A minibinder against a HIT-like protein from Nocardiaceae

The starting design was a 75-residue minibinder of helices and strands, with no reliably predicted resting place on its target, a HIT-like protein from Nocardiaceae.

Target sequence: MIDCVFCDRIANEEYDGTDSIDSFGVVWFAPLNPVTPGHTLFVPTAHVESAAEFPTIAGVVMQAASRFVRDDVGPANIITSVGAAATQTVMHLHIHVVPRCADDGLTLPWTGQRR

Starting binder sequence: MDEIERRARENLAKHPEVAKEVDEEDFKEVLAEIRELGEDQLAGMEIDAGNFTVQFFKEDGELNFVITPKRRKRR

This is the structural model for those sequences.
């Protein structure tokens, strides 16, 4: 695969919303298989491979995600993965907002660990 | 080859879908603009290179840039 699926979505304007923060574009859209209602991906319009490549841009995307949580969602996990060992499969920075409710059964690396 | 060109080619190599569409002449025009304006003037600017956009910013006090590919080239 030589194409970036997120770059393609952005170029085709296939997103639910967009904003500009510090001159960097951010878009958001639902993932194909949401884990909870309202699960949303926040993605820079520029092709940045991960949060580790350009922390400045990761900070911009986190700001957009944080505003979404503050204004629209409430309790949520804000998660980004860096590298294949951390399960990153799309090499274009994306931050998950995963809305949470008490006792919703979702586990995290530190709550669901097994030996 | 100077440091600006080296970094630009390394960054472009991270975007193979853009790299194969970049005309060498367009690339050199972008490099010329980078050299003419200087780092402090470039931070926060964008350059439209036809089939992609280059956006400049400072990361850890050093000038860097990112590439945004365009869908089927805007006209």
């Amino acid at each position: 695969m030589i194409d970036c699926v997120f770059c393609d979505r952005i170029a085709n304007e296939e997103y639910d919303g967009t904003d500009s923060i510090d001159s960097f574009g951010v878009v958001w859209f639902a993932p194909l298989n949401p884990v909870t209602p309202g699960h949303t991906l926040f993605v820079p319009t520029a092709h940045v491979e991960s949060a580790a490549e350009f922390p400045t841009i990761a900070g911009v995307v986190m700001q957009a995600a944080s505003r979404f949580v503050r204004d629209d969602v409430g309790p949520a996990n804000i998660i980004t993965s860096v590298g294949a060992a951390a399960t990153q499969t799309v090499m274009h920075l994306h931050i998950h907002v995963v809305p949470r409710c008490a006792d919703d059964g979702l586990t995290l690396p530190w709550t669901g660990q097994r030996r | 080859m100077d440091e600006i060109e080296r970094r630009a080619r390394e960054n472009l190599a991270k975007h193979p879908e853009v790299a194969k569409e970049v005309d060498e002449e367009d690339f050199k025009e972008v490099l010329a603009e980078i050299r003419e304006l200087g780092e402090d003037q470039l931070a926060g600017m964008e350059i439209d290179a036809g089939n992609f956009t280059v956006q400049f910013f400072k990361e850890d006090g050093e000038l860097n840039f990112v590439i945004t590919p365009k869908r089927r080239k805007r006209r």

All structures here were computed, and the binding outcomes were drawn from them rather than measured. Each mutant was compared with its parent sequence, the best binder so far, and only improvements were carried forward.

Glutamine in place of Phe57 could be thought of as a downgrade to predicted binding. Neither version of this second-strand residue gave a dependable pose, so contacts could not explain the loss.

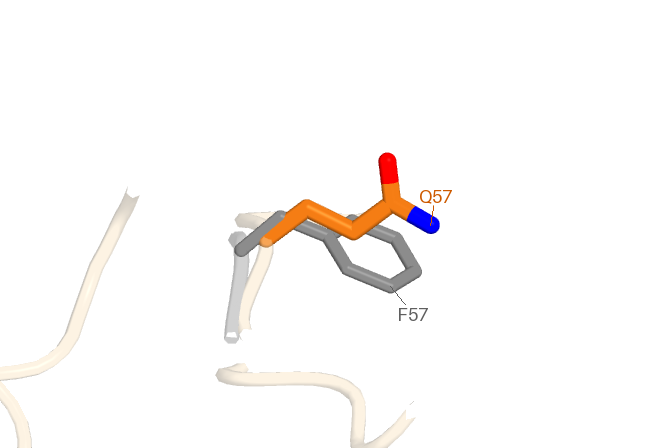
Glutamine (orange) in place of Phe57 (gray), with the old binder laid onto the new pose and no target residue (blue in other close-ups) near enough to draw. Throughout, dashed lines are the polar contacts of just the one model drawn; a bond that most other predictions lack is treated as absent in the text.

The verdict on tyrosine in place of Glu21 was a large predicted improvement. The binder now settled, with this second-helix residue lying against target Ile2 and hydrogen-bonding to the backbone of target Met1 and Ile2. A ring tipped with a hydroxyl probably suited that mix of hydrocarbon and exposed backbone. This mutant became the parent sequence.

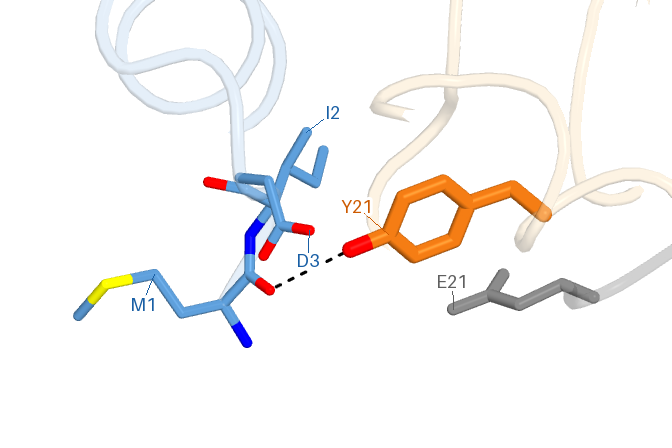
Tyrosine in place of Glu21, with target Met1, Ile2 and Asp3.

Introducing asparagine in place of Gln55 and leucine in place of Phe65 raised predicted binding. The shorter amide, on the second strand, kept a hydrogen bond to the backbone of target Ser23 but left target Phe24. Position 65, on the third strand, still only grazed target Phe54. The contacts did not explain the gain, and both mutations were retained.

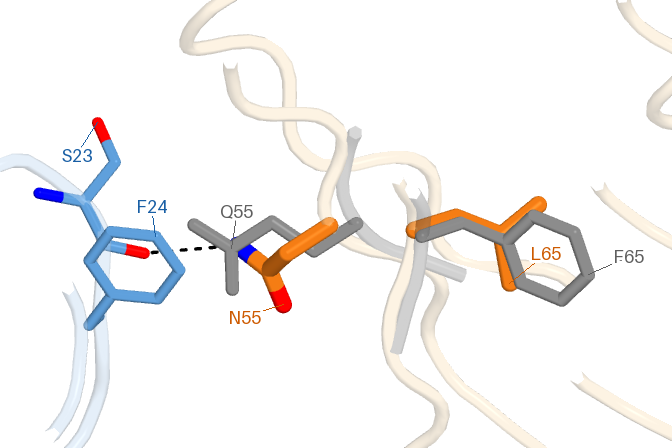
Asparagine in place of Gln55 and leucine in place of Phe65, with target Ser23 and Phe24.

When lysine in place of Arg71 was modelled, it came out behind the parent sequence. This loop arginine had touched target Met1 and Ala11, paired with Asp8 and hydrogen-bonded to Asn12. Lysine engaged only Ala11, through packing and a backbone hydrogen bond, and binder Tyr21 and Pro69 stopped packing against target Ile2. Arginine's broader charged group apparently served better in this background.

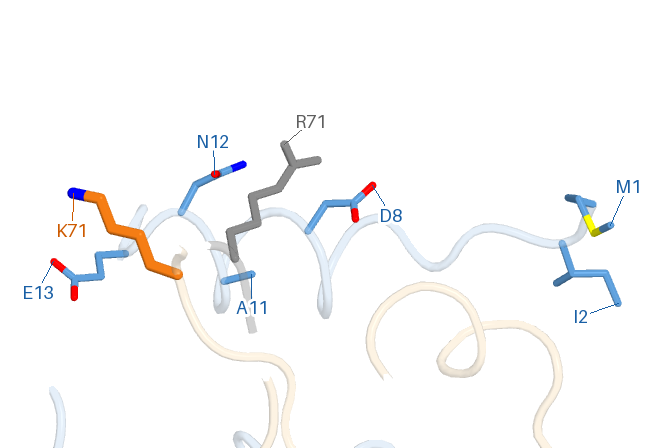
Lysine in place of Arg71, with target Met1, Asp8, Ala11 and Asn12.

Asparagine in place of Glu59 amounted to a large downgrade to predicted binding. From the second strand, glutamate had rested against target Phe54, Pro55 and Thr56, hydrogen-bonding to the threonine's backbone and side chain. The mutant had no reliable pose, perhaps for want of that reach and charge.

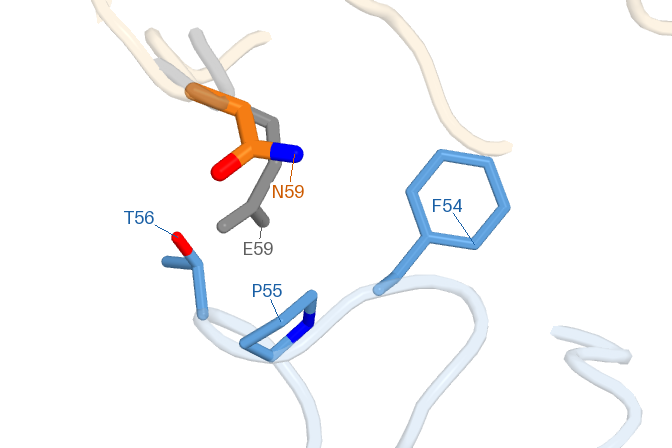
Asparagine in place of Glu59, with target Phe54, Pro55 and Thr56.

The result for alanine in place of Val18 was a large predicted setback. Valine, in the second helix, had leaned on target His47. A lone methyl probably left that ring poorly supported, and the binder's placement became uncertain.

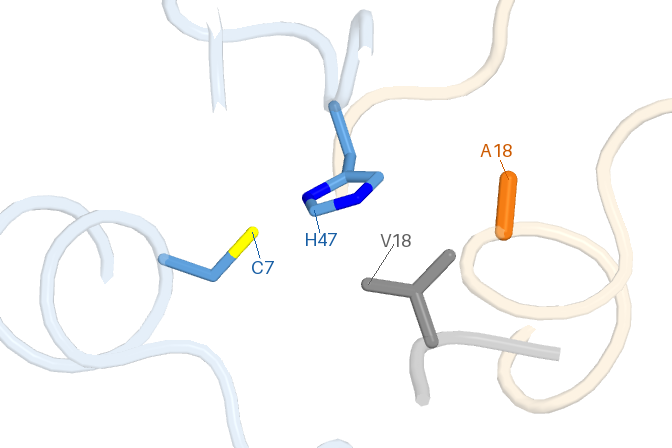
Alanine in place of Val18, with target Cys7 and His47.

Putting glutamine in place of Gly44 lowered predicted binding. This first-strand position had only brushed target Ser23, whereas glutamine hydrogen-bonded to its backbone and packed against it and Phe24. But the pose shifted, costing binder His15 and Glu17 their hydrogen bonds to target Glu53 and His47, respectively. Those losses seemingly outweighed the gains.

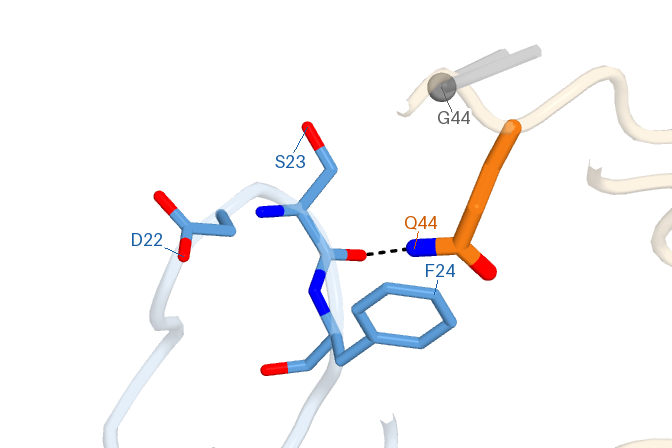
Glutamine in place of Gly44, with target Asp22, Ser23 and Phe24.

Modelled together, aspartate in place of Glu17 and methionine in place of Phe57 finished far behind the parent sequence. The shorter acid, in the second helix, lost its hydrogen bond to target His47. Methionine kept the ring's partners, target Phe24, Phe54 and Ile57, and added Thr56, against which binder Glu59 no longer packed. Either mutation could have been responsible.

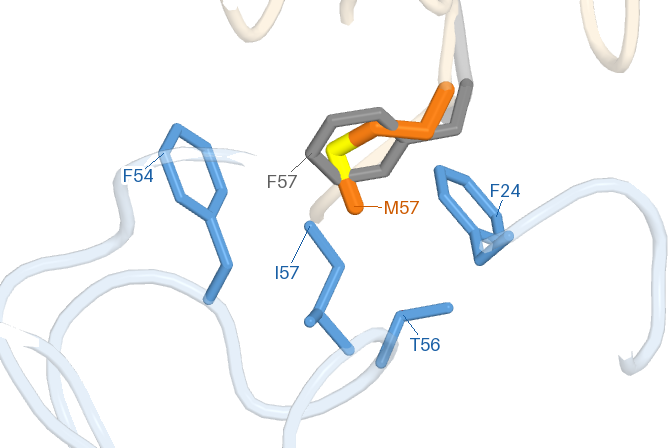
Methionine in place of Phe57, with target Phe24, Phe54, Thr56 and Ile57.

Asparagine in place of His15 with phenylalanine in place of Lys20 counted as a severe downgrade to predicted binding. The loop histidine had touched target His47 and hydrogen-bonded to Glu53, while the helical lysine had made a salt bridge with target Asp3, which phenylalanine cannot do. No dependable pose remained, and the effects could not be separated.

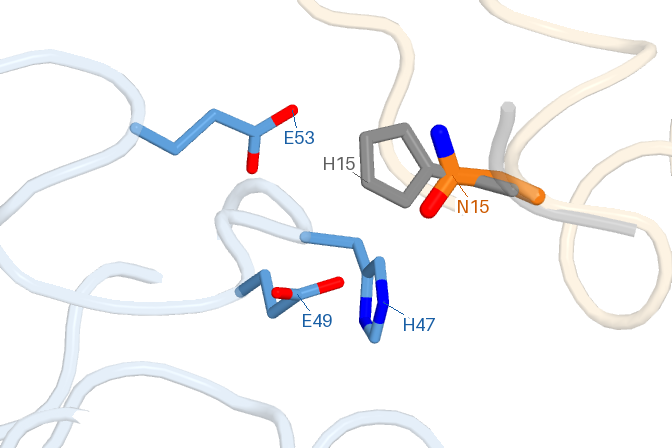
Asparagine in place of His15, laid onto the parent's pose, with target His47, Glu49 and Glu53.

Phenylalanine in place of Leu65, valine in place of Ile67 and methionine in place of Pro69 were, in sum, a predicted setback. Along the third strand, position 65 still grazed target Phe54, and position 67 kept its backbone hydrogen bond with target His47. Methionine retained proline's contact with target Ile2 but lost Cys7, one possible cause.

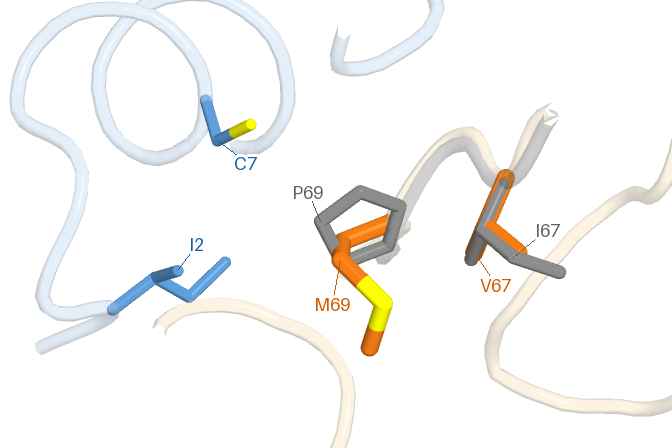
Methionine in place of Pro69 and valine in place of Ile67, with target Ile2 and Cys7.

Introducing aspartate in place of Glu59, valine in place of Ile67 and lysine in place of Arg71 sharply lowered predicted binding. Aspartate still hydrogen-bonded to target Thr56 but packed only against Phe54, and valine preserved the backbone bond to target His47. Lysine merely skimmed target Ala11 and Glu13, leaving Asp8 unpaired. Shorter reach at positions 59 and 71 may have contributed.

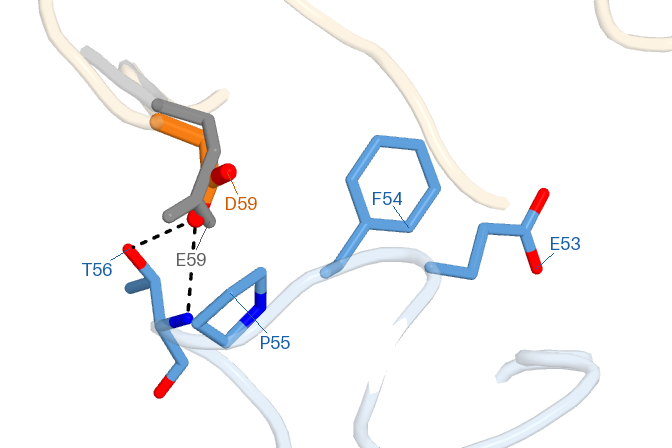
Aspartate in place of Glu59, with target Phe54, Pro55 and Thr56.

Once modelled, threonine in place of Val66 fell far behind the parent sequence. This third-strand valine had nestled among target Ala46, Phe54 and Ile57. Threonine is similar in size, so the loss of a reliable pose suggested that a hydroxyl was unwelcome in this nonpolar patch.

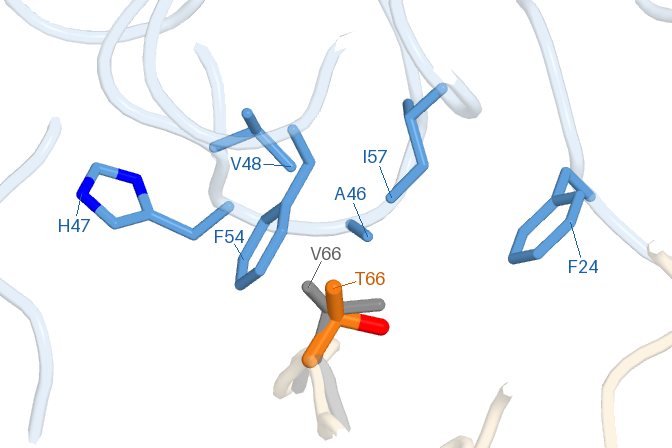
Threonine in place of Val66, with target Ala46, Phe54 and Ile57.

Tryptophan in place of Phe57 with methionine in place of Glu59 represented a large downgrade to predicted binding. The bigger ring lay against target Ser23 and Phe24, leaving Phe54 and Ile57. Methionine packed nearby but lacked glutamate's hydrogen bonds to target Thr56. The pose moved, and binder His15 and Glu17 again lost their hydrogen bonds.

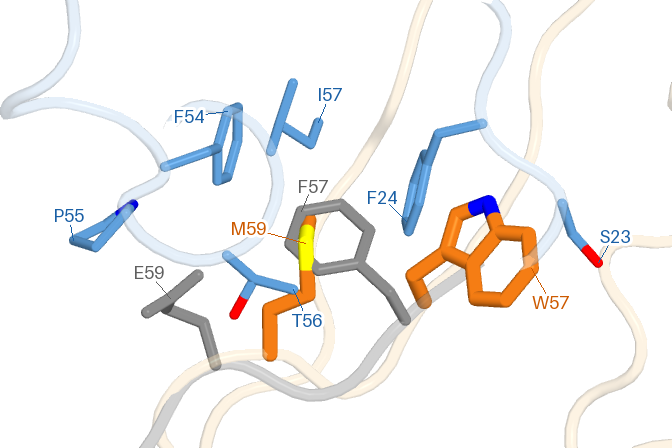
Methionine in place of Glu59 and tryptophan in place of Phe57, with target Ser23, Phe24, Phe54, Thr56 and Ile57.

The outcome for leucine in place of Thr68 with methionine in place of Arg71 was a large predicted setback. The third-strand threonine had hydrogen-bonded to the backbone of target Thr45 and Ala46, and arginine had engaged target Asp8 and Asn12. Nonpolar side chains presumably could not stand in for these polar groups, and no definite pose emerged.

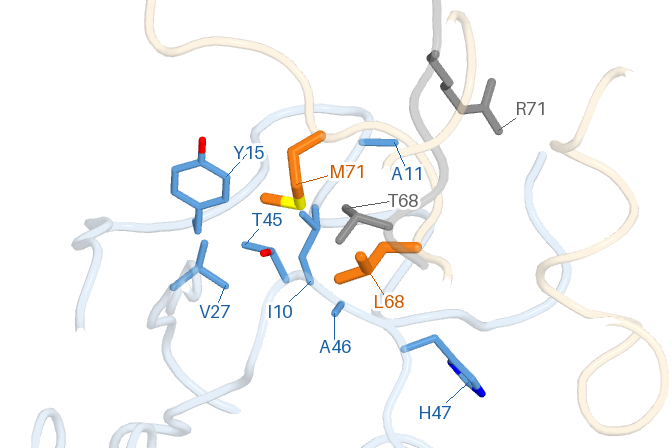
Methionine in place of Arg71 and leucine in place of Thr68, laid onto the parent's pose, with target Ala11, Thr45 and Ala46.

Installing isoleucine in place of Val54 and lysine in place of Arg71 greatly reduced predicted binding. Binder position 54, on the second strand, had no lasting target contact with either residue. Lysine only brushed target Ala11, forfeiting arginine's polar bonds. Since lysine alone had cost less, isoleucine may have done indirect harm.

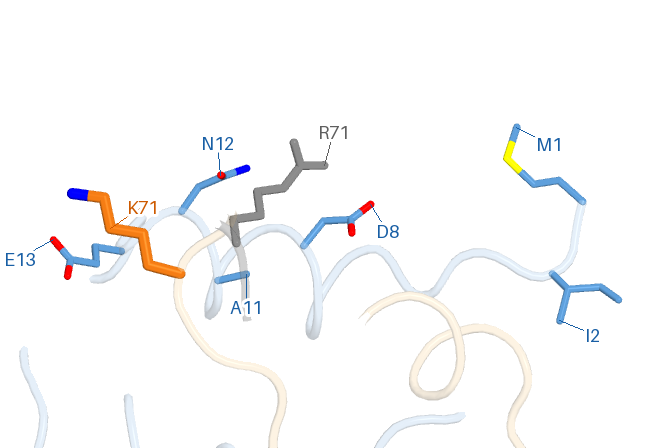
Lysine in place of Arg71, with target Asp8, Ala11 and Asn12.

In the prediction, methionine in place of Val66 came out far behind the parent sequence. The binder lost its settled pose, probably because the space among target Ala46, Phe54 and Ile57 could not take a longer side chain, even a nonpolar one.

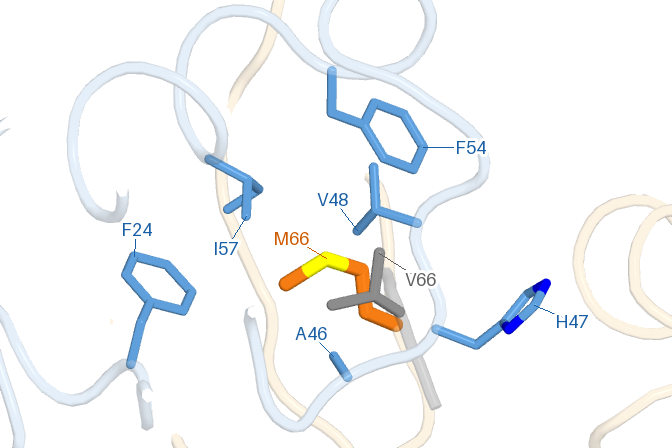
Methionine in place of Val66, with target Ala46, Phe54 and Ile57.

Asparagine in place of His15, isoleucine in place of Val18 and valine in place of Asn55 made a steep downgrade to predicted binding. Asparagine lost the hydrogen bond to target Glu53 and scarcely reached His47, which isoleucine still touched. Valine exchanged the hydrogen bond to target Ser23 for packing against it and Phe24. Binder Glu17 also lost its bond to target His47, so weakened polar contacts were a plausible cause.

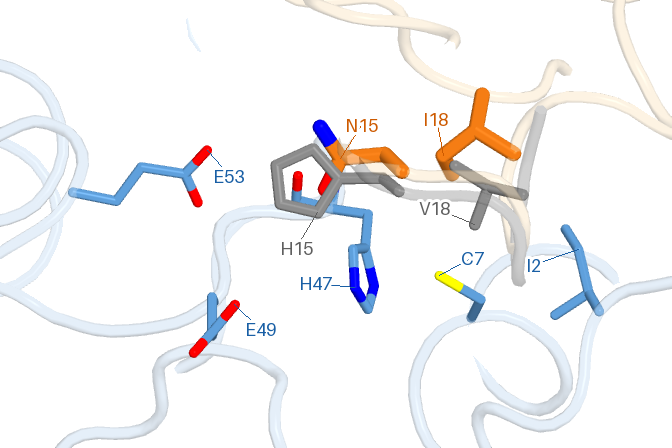
Asparagine in place of His15 and isoleucine in place of Val18, with target His47 and Glu53.

The verdict on tyrosine in place of Asn11, alanine in place of Val66 and lysine in place of Arg71 was a predicted improvement. In the first helix, where asparagine had hardly reached target Phe54, tyrosine packed against it and hydrogen-bonded to the backbone of target His47. Alanine sat lightly in valine's patch, and lysine this time paired with target Asp8. Binder Lys14 gained a salt bridge to target Glu53, and the backbone of binder Lys58 a hydrogen bond to target Thr56. Alanine may have made room for tyrosine, but no mutation could be credited alone. All three entered the parent sequence.

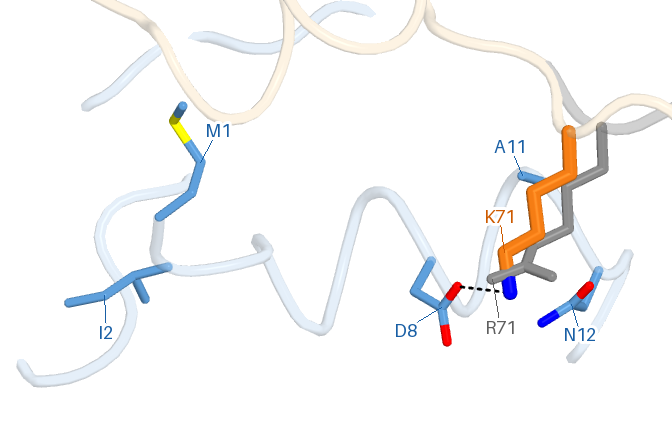
Lysine in place of Arg71, with target Met1, Asp8, Ala11 and Asn12.

Introducing threonine in place of Tyr11 and glutamine in place of Glu17 sharply lowered predicted binding. Threonine kept none of tyrosine's contacts, and binder Lys14 lost its salt bridge. Glutamine still hydrogen-bonded to target His47, which pointed tentatively to the missing tyrosine as the cause.

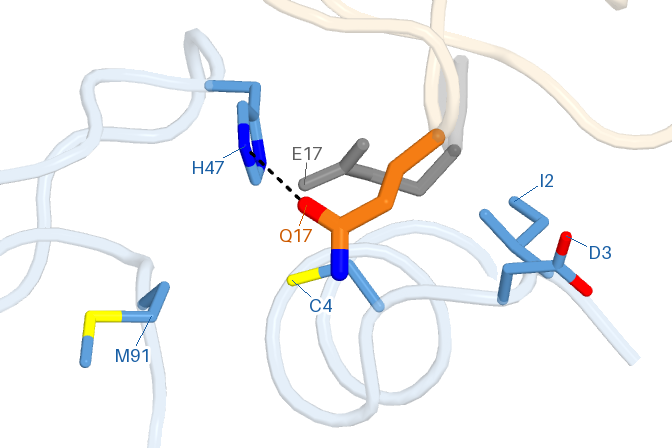
Glutamine in place of Glu17, with target Asp3 and His47.

The best design therefore carried Tyr11, Tyr21, Asn55, Leu65, Ala66 and Lys71. It had a confidently modelled interface and was predicted to bind far better than the start.

Final binder sequence: MDEIERRAREYLAKHPEVAKYVDEEDFKEVLAEIRELGEDQLAGMEIDAGNFTVNFFKEDGELNLAITPKKRKRR

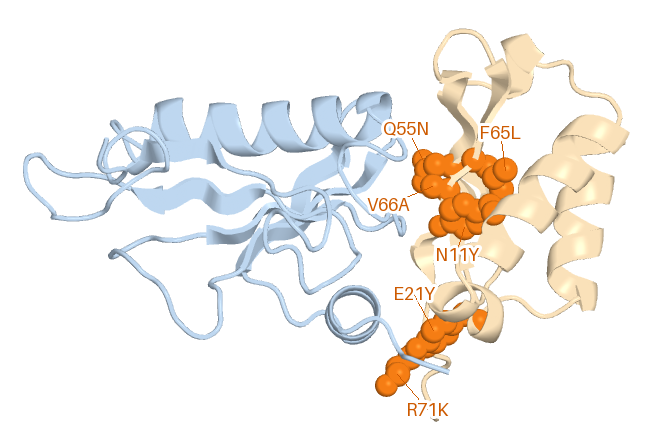
The final complex, with the target pale blue, the binder pale orange and side chains differing from the start as orange spheres.

The predictions favored a binder that covered target Phe54 with aromatic Tyr11 and Phe57, reached target Thr56 with Glu59, and surrounded target His47 with His15, Glu17 and Val18. Binder Asn55, Thr68 and the backbone of Ile67 hydrogen-bonded to the target's backbone, while lysines 14, 20 and 71 met target Glu53, Asp3 and Asp8, respectively, although lysine's value at 71 depended on its background. Tyrosine at 21 first settled the pose, though it was not among the final contacts. Binder position 66 was best kept small and nonpolar. The predictions disfavored a hydroxyl or extra length there, shorter side chains at 18 and 59, and new contacts that pulled the binder away from target His47 and Glu53.